# Shaping a nanobody against a helix-turn-helix regulator

The target is a bacterial helix-turn-helix transcriptional regulator: MYTPKSNQSKLAQADAPTQLIGVAQTMRIIGGKWKMVILAQLREEPRRFSSLQRAVPGITQRMLTLQLRELEADGLVVRTVYRQVPPRVDYALTPLGQSLLPVLNEMQWWGDAYATRAGRGKRTPQ

The starting binder is a 120-residue nanobody: QVQLQESGGGLVQAGGSLRLSCAASGSISYILQTDWDRQAPGKQRELVATIFSSGKTKYADSVKGRFTISRDNAKNTVYLQMNSLKPEDTAVYYCNAQILLRSGSADEYWGQGTQVTVSS

Predicted structure:
């Protein structure tokens, strides 16, 4: 298990009970198989439902629906409606959702490095 | 209440340049996406350029290499730099934006348009 340097935890001992609340909260919000992958697909532009489903291999329509509802409820994604005929509905990252992109980048870097140890591809620079 | 105001249109000779501005005002939390559309007389409105909140841009094939969309987030303003203008670029240019309101909902807003006329 990765741990920070022990010298950094000197301040954390003075307030130790709250040290891990942030990580636990993060996992409660973005944990699971699909949410960070969906957020990644929205990093550059809004997408409609069918585009997201095609961009996330293996996700079912029902699972994507559920994941998007939860991401909306947590304020990470917003639905936008284009007033055209027929109307178009896209999903977009909110500013809060965008604030997770650096976290996603670090998760990607770590995951790639882990896969290299297991005989998968090597870490790719950003 | 959100308003979009275009400016910078006018009459220009073929080969010339113009810069359009789209300034957003009102109860804006965040601009998710801004598009420039144009409509020539007797034709359907067409998408010209898009800038997303990420900074990614997209262009219609007819304007690639000649038009550049950019933004100034501090001023809530999006620009369209139009170079090497052709008579077929003559149209009313509209800005359109998907805007996240302080209420947490998002909606689409349109400006009133600015005329660009390119003479041969």
């Amino acid at each position: 298990m990765y741990t920070p340097k022990s010298n950094q935890s000197k301040l954390a001992q003075a307030d130790a009970p709250t040290q891990l609340i942030g990580v636990a909260q993060t996992m409660r919000i973005i944990g699971g198989k699909w949410k960070m992958v969906i957020l990644a697909q929205l990093r550059e532009e809004p997408r409609r439902f069918s585009s997201l489903q095609r961009a996330v291999p293996g996700i079912t329509q029902r699972m994507l629906t559920l994941q998007l509802r939860e991401l909306e409820a947590d304020g990470l994604v917003v639905r936008t409606v284009y007033r055209q005929v027929p109307p178009r509905v896209d999903y977009a990252l909110t500013p809060l959702g965008q604030s997770l992109l650096p976290v996603l980048n670090e998760m990607q870097w770590w995951g790639d490095a882990y896969a290299t140890r297991a005989g998968r591809g090597k870490r790719t620079p950003q | 209440q959100v308003q979009l105001q275009e400016s910078g249109g006018g009459l220009v000779q073929a080969g010339g340049s113009l810069r359009l501005s789209c300034a957003a005002s009102g109860s804006i939390s965040y601009i998710l996406q801004t598009d420039w559309d144009r409509q020539a007389p007797g034709k359907q409105r067409e998408l010209v350029a898009t800038i997303f909140s990420s900074g990614k841009t997209k262009y219609a094939d007819s304007v690639k290499g000649r038009f550049t969309i950019s933004r100034d987030n501090a001023k809530n303003t999006v620009y369209l730099q139009m170079n090497s203008l052709k008579p077929e670029d003559t149209a009313v240019y509209y800005c359109n934006a998907q805007i996240l309101l302080r209420s947490g909902s998002a909606d689409e807003y349109w400006g009133q348009g600015t005329q660009v006329t390119v003479s041969s």

Numbering is sequential along each chain, not an antibody scheme. The target site spans a loop carrying Glu44, Glu45 and Pro46, strand residues Val78 to Tyr82 with the adjoining Arg83, and the stretch from Ala92 to the helical Pro95 and Gln98.

All structures are computed, and every verdict on binding comes from a prediction of the interface, not a measurement. Each trial alters the working design, the best binder so far, and is compared with it.

## Trial 1

Tyr30Val/Gln33Phe, in CDR1, makes the modelled interface deteriorate sharply. Tyr30 originally lies against target Pro95 and hydrogen-bonds to target Gln98, while Gln33 hydrogen-bonds to target Tyr82. Neither new side chain can form such bonds, but the variant has no reliable pose to show which change matters.

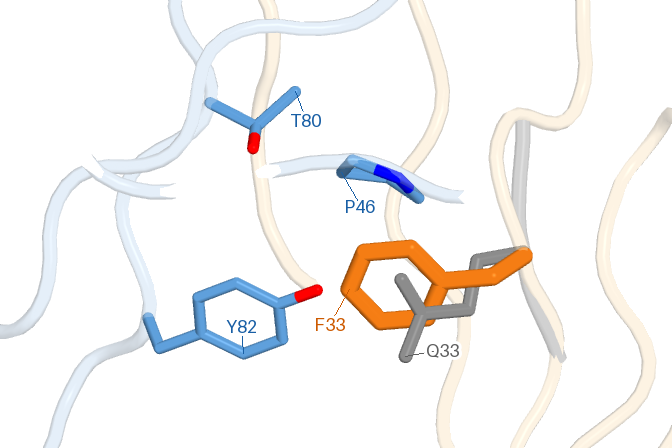
Gln33Phe laid onto the earlier pose near target Pro46, Thr80 and Tyr82, with the old side chain gray, the new orange and target residues blue. Throughout, dashed lines are the polar contacts of just the one model drawn; the text follows the consensus of the predictions, so the two can differ.

## Trial 2

Ala106Glu/Asp107Ser, in CDR3, comes out far behind in the prediction, with no dependable placement. Ala106 normally touches target Val78, and Asp107 forms a salt bridge with target Arg83. Putting a charge beside valine and removing arginine's partner could each be costly.

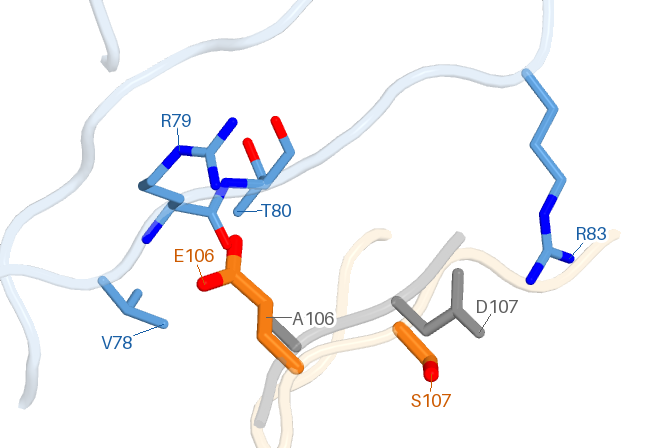
Ala106Glu/Asp107Ser laid onto the earlier pose near target Val78 and Arg83.

## Trial 3

Phe52Trp, in CDR2, is expected to be a much weaker binder. Phenylalanine rests on target Glu45 and Pro46, whereas the tryptophan variant cannot be placed with confidence. The larger ring may not fit against this loop.

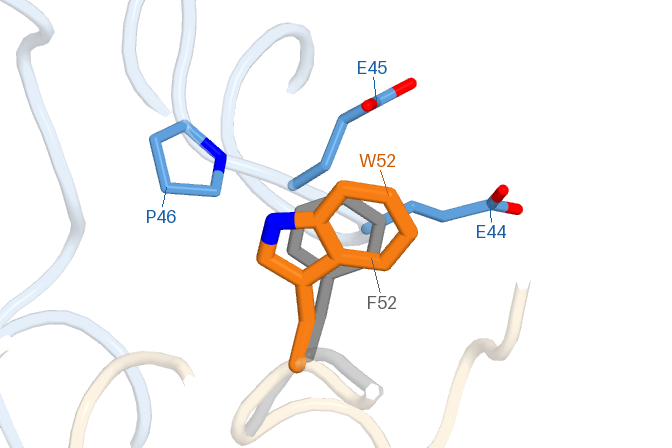
Phe52Trp near target Glu44, Glu45 and Pro46.

## Trial 4

Ala106Phe, in CDR3, is computed to be strongly unfavorable. Alanine's contact with target Val78 gives way to an uncertain pose. Since phenylalanine is also nonpolar, lack of room is the likely problem.

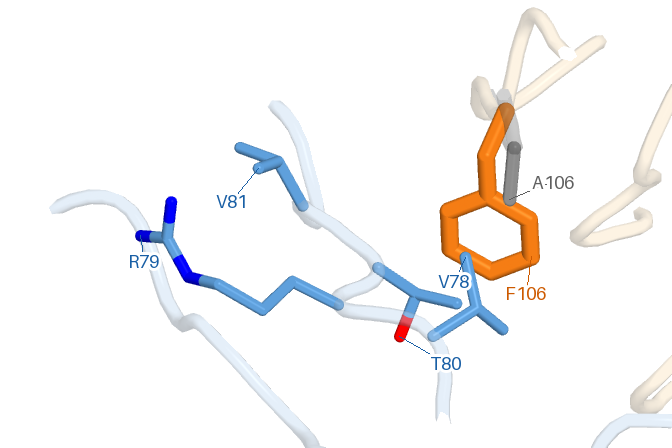
Ala106Phe laid onto the earlier pose near target Val78 to Val81.

## Trial 5

With Ala106Trp/Glu108His in CDR3, the modelled interaction gets much weaker and no convincing pose emerges. Glu108 otherwise leans on target Tyr82 and hydrogen-bonds to the target Arg83 backbone. Tryptophan fits the crowding explanation at 106, though histidine may contribute.

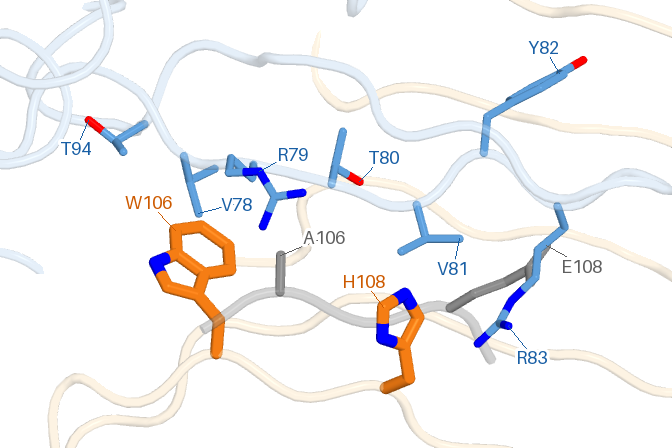
Ala106Trp/Glu108His near target Val78, Tyr82 and Arg83.

## Trial 6

Tyr30Met/Leu32Ile, in CDR1, improves the modelled interface and becomes the working design. Met30 gives up tyrosine's contact with target Gln98 but lies along target Thr94 and Pro95. Leu32 only grazed the target, whereas Ile32 settles on target Ala92. Binder Leu100 also gains target Val78. Closer nonpolar packing plausibly outweighs the lost hydrogen bond, though credit cannot be divided.

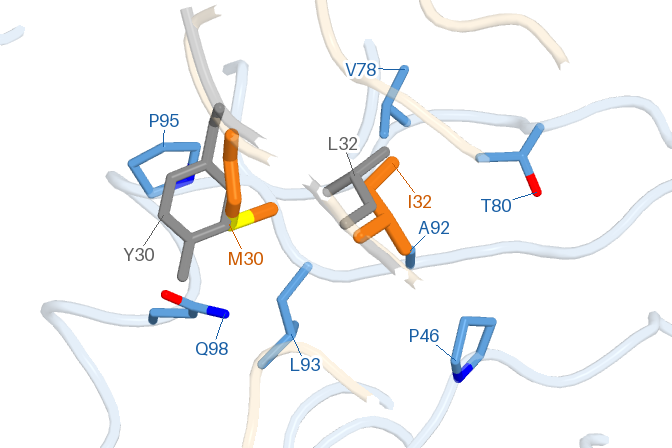
Tyr30Met/Leu32Ile near target Ala92, Pro95 and Gln98.

## Trial 7

Gln98Tyr, in the binder's CDR3, comes out behind in the prediction. Glutamine contacts target Thr80 and Tyr82 and hydrogen-bonds to the target Val81 backbone. Tyrosine keeps only Tyr82, and binder Ala106 loses target Val78. A rigid ring may follow this strand less well than a flexible chain.

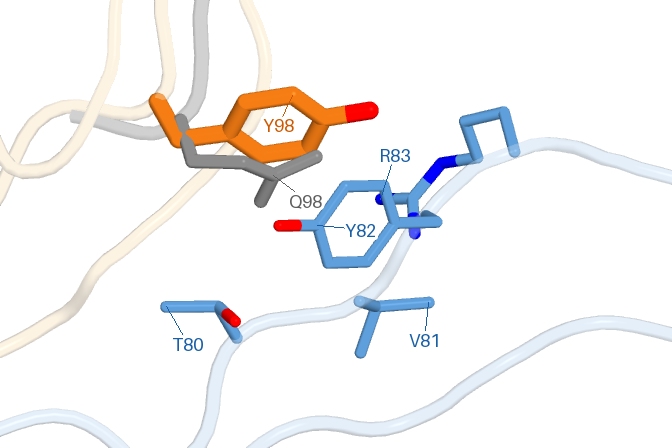
Binder Gln98Tyr near target Thr80, Val81 and Tyr82.

## Trial 8

Leu100Tyr, in CDR3, is computed to be favorable and is carried forward. Leucine touches target Val78 and Thr94; tyrosine keeps both and adds target Pro95, while binder Met30 reaches target Gln98. The broad ring probably covers this largely nonpolar patch more fully.

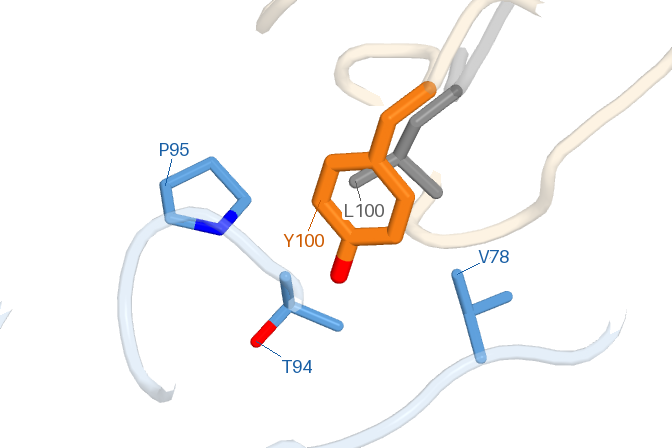
Leu100Tyr near target Val78, Thr94 and Pro95.

## Trial 9

After Tyr100Gly, the modelled interaction gets far weaker. Glycine has no side chain and keeps no lasting contact with target Val78, Thr94 or Pro95. This lone substitution supports a major role for packing at position 100, although glycine may also loosen CDR3.

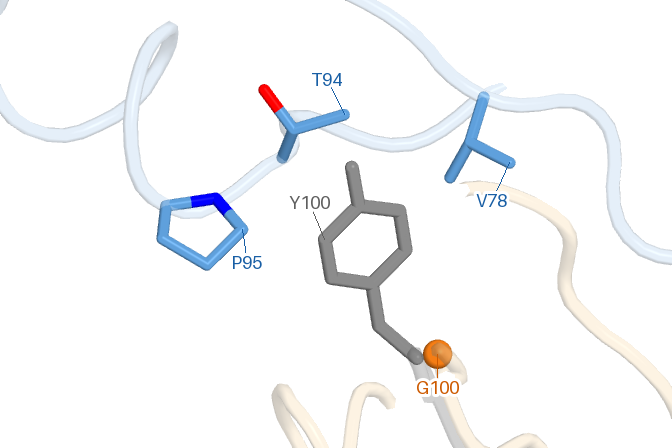
Tyr100Gly near target Val78, Thr94 and Pro95.

## Trial 10

Ile32Arg/Ser54Asp, spanning CDR1 and CDR2, is expected to bind far more weakly and has no trustworthy pose. Arginine puts a charge where Ile32 meets target Ala92. Aspartate puts an acid beside target Glu44, whose backbone Ser54 hydrogen-bonds. Either mismatch could be responsible.

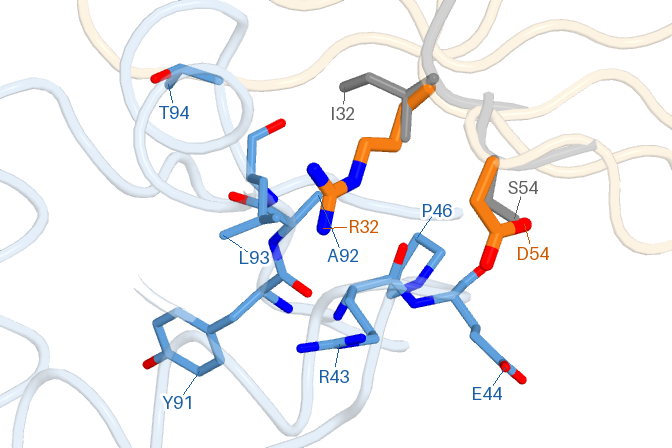
Ile32Arg/Ser54Asp laid onto the earlier pose near target Glu44 and Ala92.

## Trial 11

Arg102Ser, in CDR3, leaves the modelled interface essentially unchanged. Neither residue makes sustained contact with the target, which probably explains why size and charge matter little here. The working design keeps arginine.

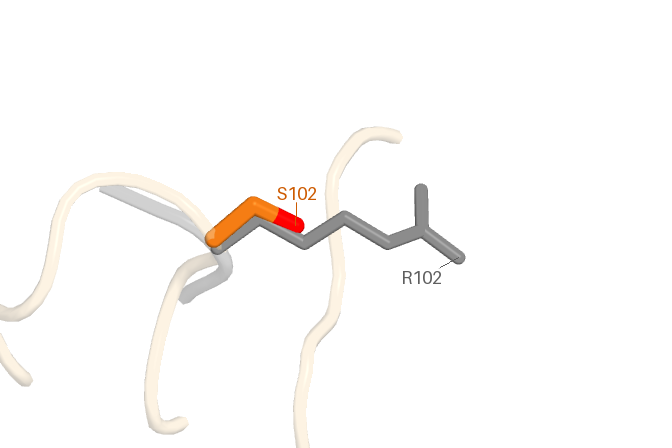
Arg102Ser, with no target residue close enough to be drawn.

## Trial 12

Ser53Gly/Tyr100Val, in CDR2 and CDR3, falls far behind in the prediction. Gly53 loses serine's hydrogen bond to target Gln98, and Val100 merely brushes target Val78 and Pro95. Binder Gln98 also loses target Thr80, although Ile32 gains target Pro46. Valine seems too short to replace the ring, but both substitutions may cost something.

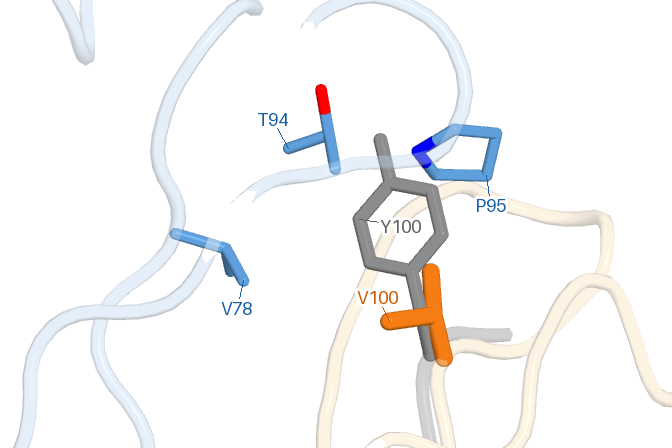
Tyr100Val near target Val78, Thr94 and Pro95.

## Trial 13

With Lys58Leu/Ala106Ile, in CDR2 and CDR3, the modelled interface deteriorates severely and the pose becomes uncertain. Leucine cannot reproduce lysine's salt bridge to target Glu45, and isoleucine adds bulk beside target Val78. Both are plausible causes.

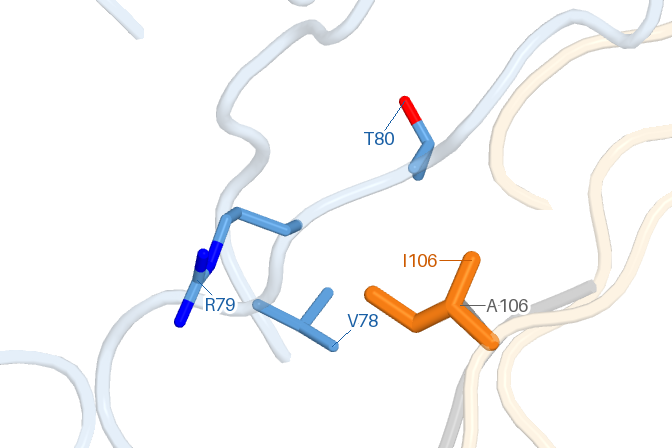
Ala106Ile laid onto the earlier pose near target Val78, Arg79 and Thr80.

## Trial 14

Glu108Gln, in CDR3, comes out about level in the prediction and is not retained. Glutamine still hydrogen-bonds to the target Arg83 backbone, but the position's own backbone bond and its packing on target Tyr82 lapse, as does binder Gln98's contact with target Thr80. A negative charge appears dispensable here.

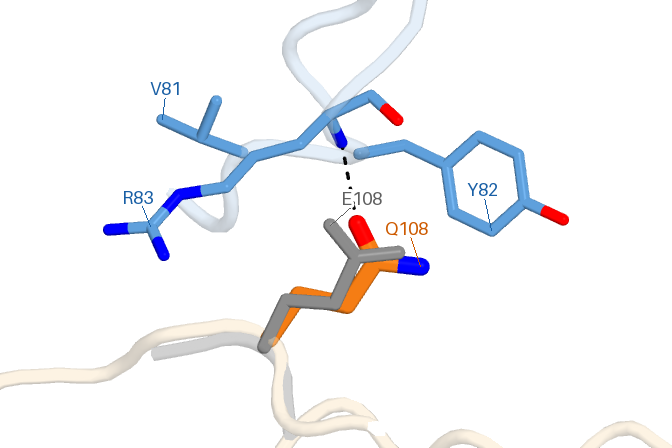
Glu108Gln near target Val81, Tyr82 and Arg83.

## Trial 15

Asn96His/Gln98Met, in CDR3, is expected to be a stronger binder and becomes the working design. Asn96 had no stable target contact, whereas His96 meets target Tyr82. Met98 preserves packing on target Thr80 and Tyr82 without glutamine's hydrogen bond.

Elsewhere in the binder, Gln33 stops packing against target Tyr82, Ala106 leaves target Val78, and Glu108's backbone loses its bond to target Arg83. A better fit around Tyr82 may compensate, but neither substitution is tested alone.

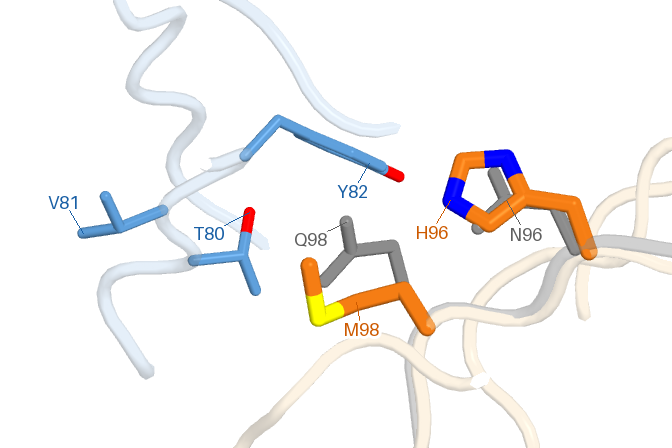
Binder Asn96His/Gln98Met near target Thr80, Val81 and Tyr82.

## Trial 16

Tyr100Phe/Glu108Asp, in CDR3, is computed to be unfavorable. Phe100 touches the same target residues as tyrosine. Asp108 stops packing on target Arg83 but forms a salt bridge and a further backbone hydrogen bond with it. These contacts do not explain the decline.

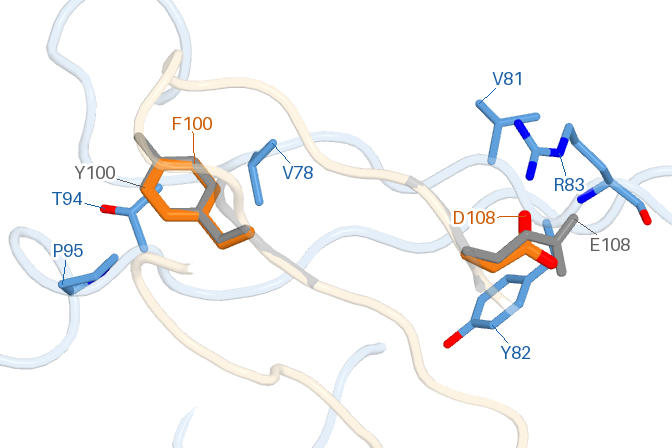
Tyr100Phe/Glu108Asp near target Val78, Tyr82, Arg83 and Pro95.

## Trial 17

The modelled interaction gets weaker with Glu108Phe. The ring spreads over target Thr80, Val81 and Tyr82 but abandons target Arg83. Binder Met98 shifts from target Tyr82 to target Pro46 and Asp90, Ile32 gains target Pro46, and Gln33 loses its hydrogen bond to target Tyr82. The new packing apparently cannot repay the lost hydrogen bonds and displaced neighbors.

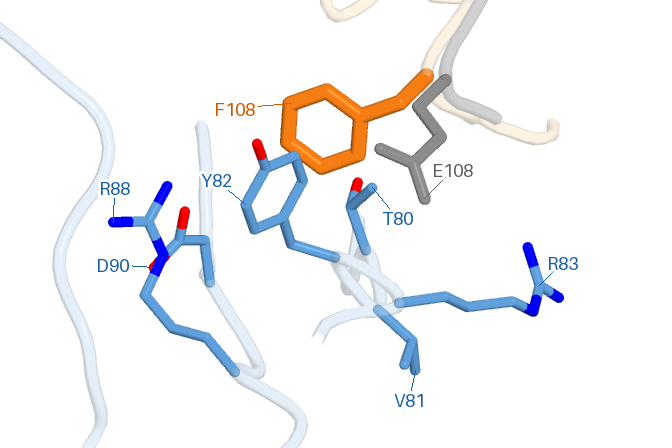
Glu108Phe near target Thr80 to Arg83.

## Trial 18

Met30Leu/Tyr100Gly, in CDR1 and CDR3, ends far behind in the prediction. Leu30 keeps target Pro95 but loses target Thr94 and Gln98, and Gly100 again leaves its patch bare. Glycine alone causes a large predicted loss in trial 9, so leucine's effect remains unclear.

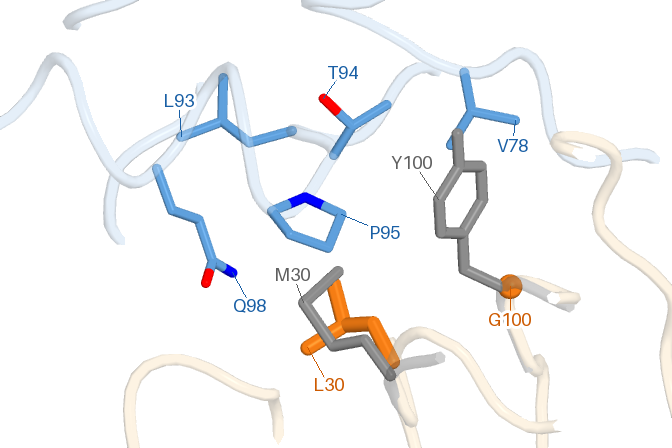
Met30Leu/Tyr100Gly near target Val78, Thr94, Pro95 and Gln98.

## The final design

The best design, from trial 15, carries Tyr30Met/Leu32Ile/Asn96His/Gln98Met/Leu100Tyr. Its interface is modelled with confidence, and it is expected to be a much stronger binder than the starting nanobody.

Its sequence is: QVQLQESGGGLVQAGGSLRLSCAASGSISMIIQTDWDRQAPGKQRELVATIFSSGKTKYADSVKGRFTISRDNAKNTVYLQMNSLKPEDTAVYYCHAMIYLRSGSADEYWGQGTQVTVSS

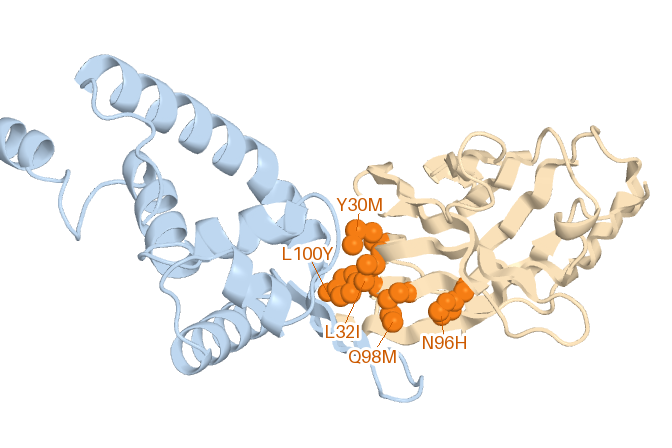
The final complex, with the target pale blue, the binder pale orange and side chains that differ from the start as orange spheres.

## What this target wants

The predictions favor broad coverage of target Val78, Thr94 and Pro95, with tyrosine at binder position 100 the best-supported choice. Nonpolar Met30 and Ile32 extend this packing together. Around target Thr80 and Tyr82, the favored binder pair is His96 with a flexible Met98, alongside a hydrogen bond from Gln33.

The favored designs also keep their polar partners, though most are not tested individually. Binder Lys56 and Lys58 complement the acidic target loop, where Phe52 packs and Ser54 hydrogen-bonds. Binder Ser53 bonds to target Gln98, and Asp107 pairs with target Arg83. Binder position 108 suits glutamate or, where tested, glutamine, both able to bond to the Arg83 backbone.

The predictions argue against enlarging binder Ala106 or Phe52, placing bulky rings at 98 or 108, and stripping the side chain from 100. More tentatively, they discourage charge beside target Ala92 and acid beside target Glu44.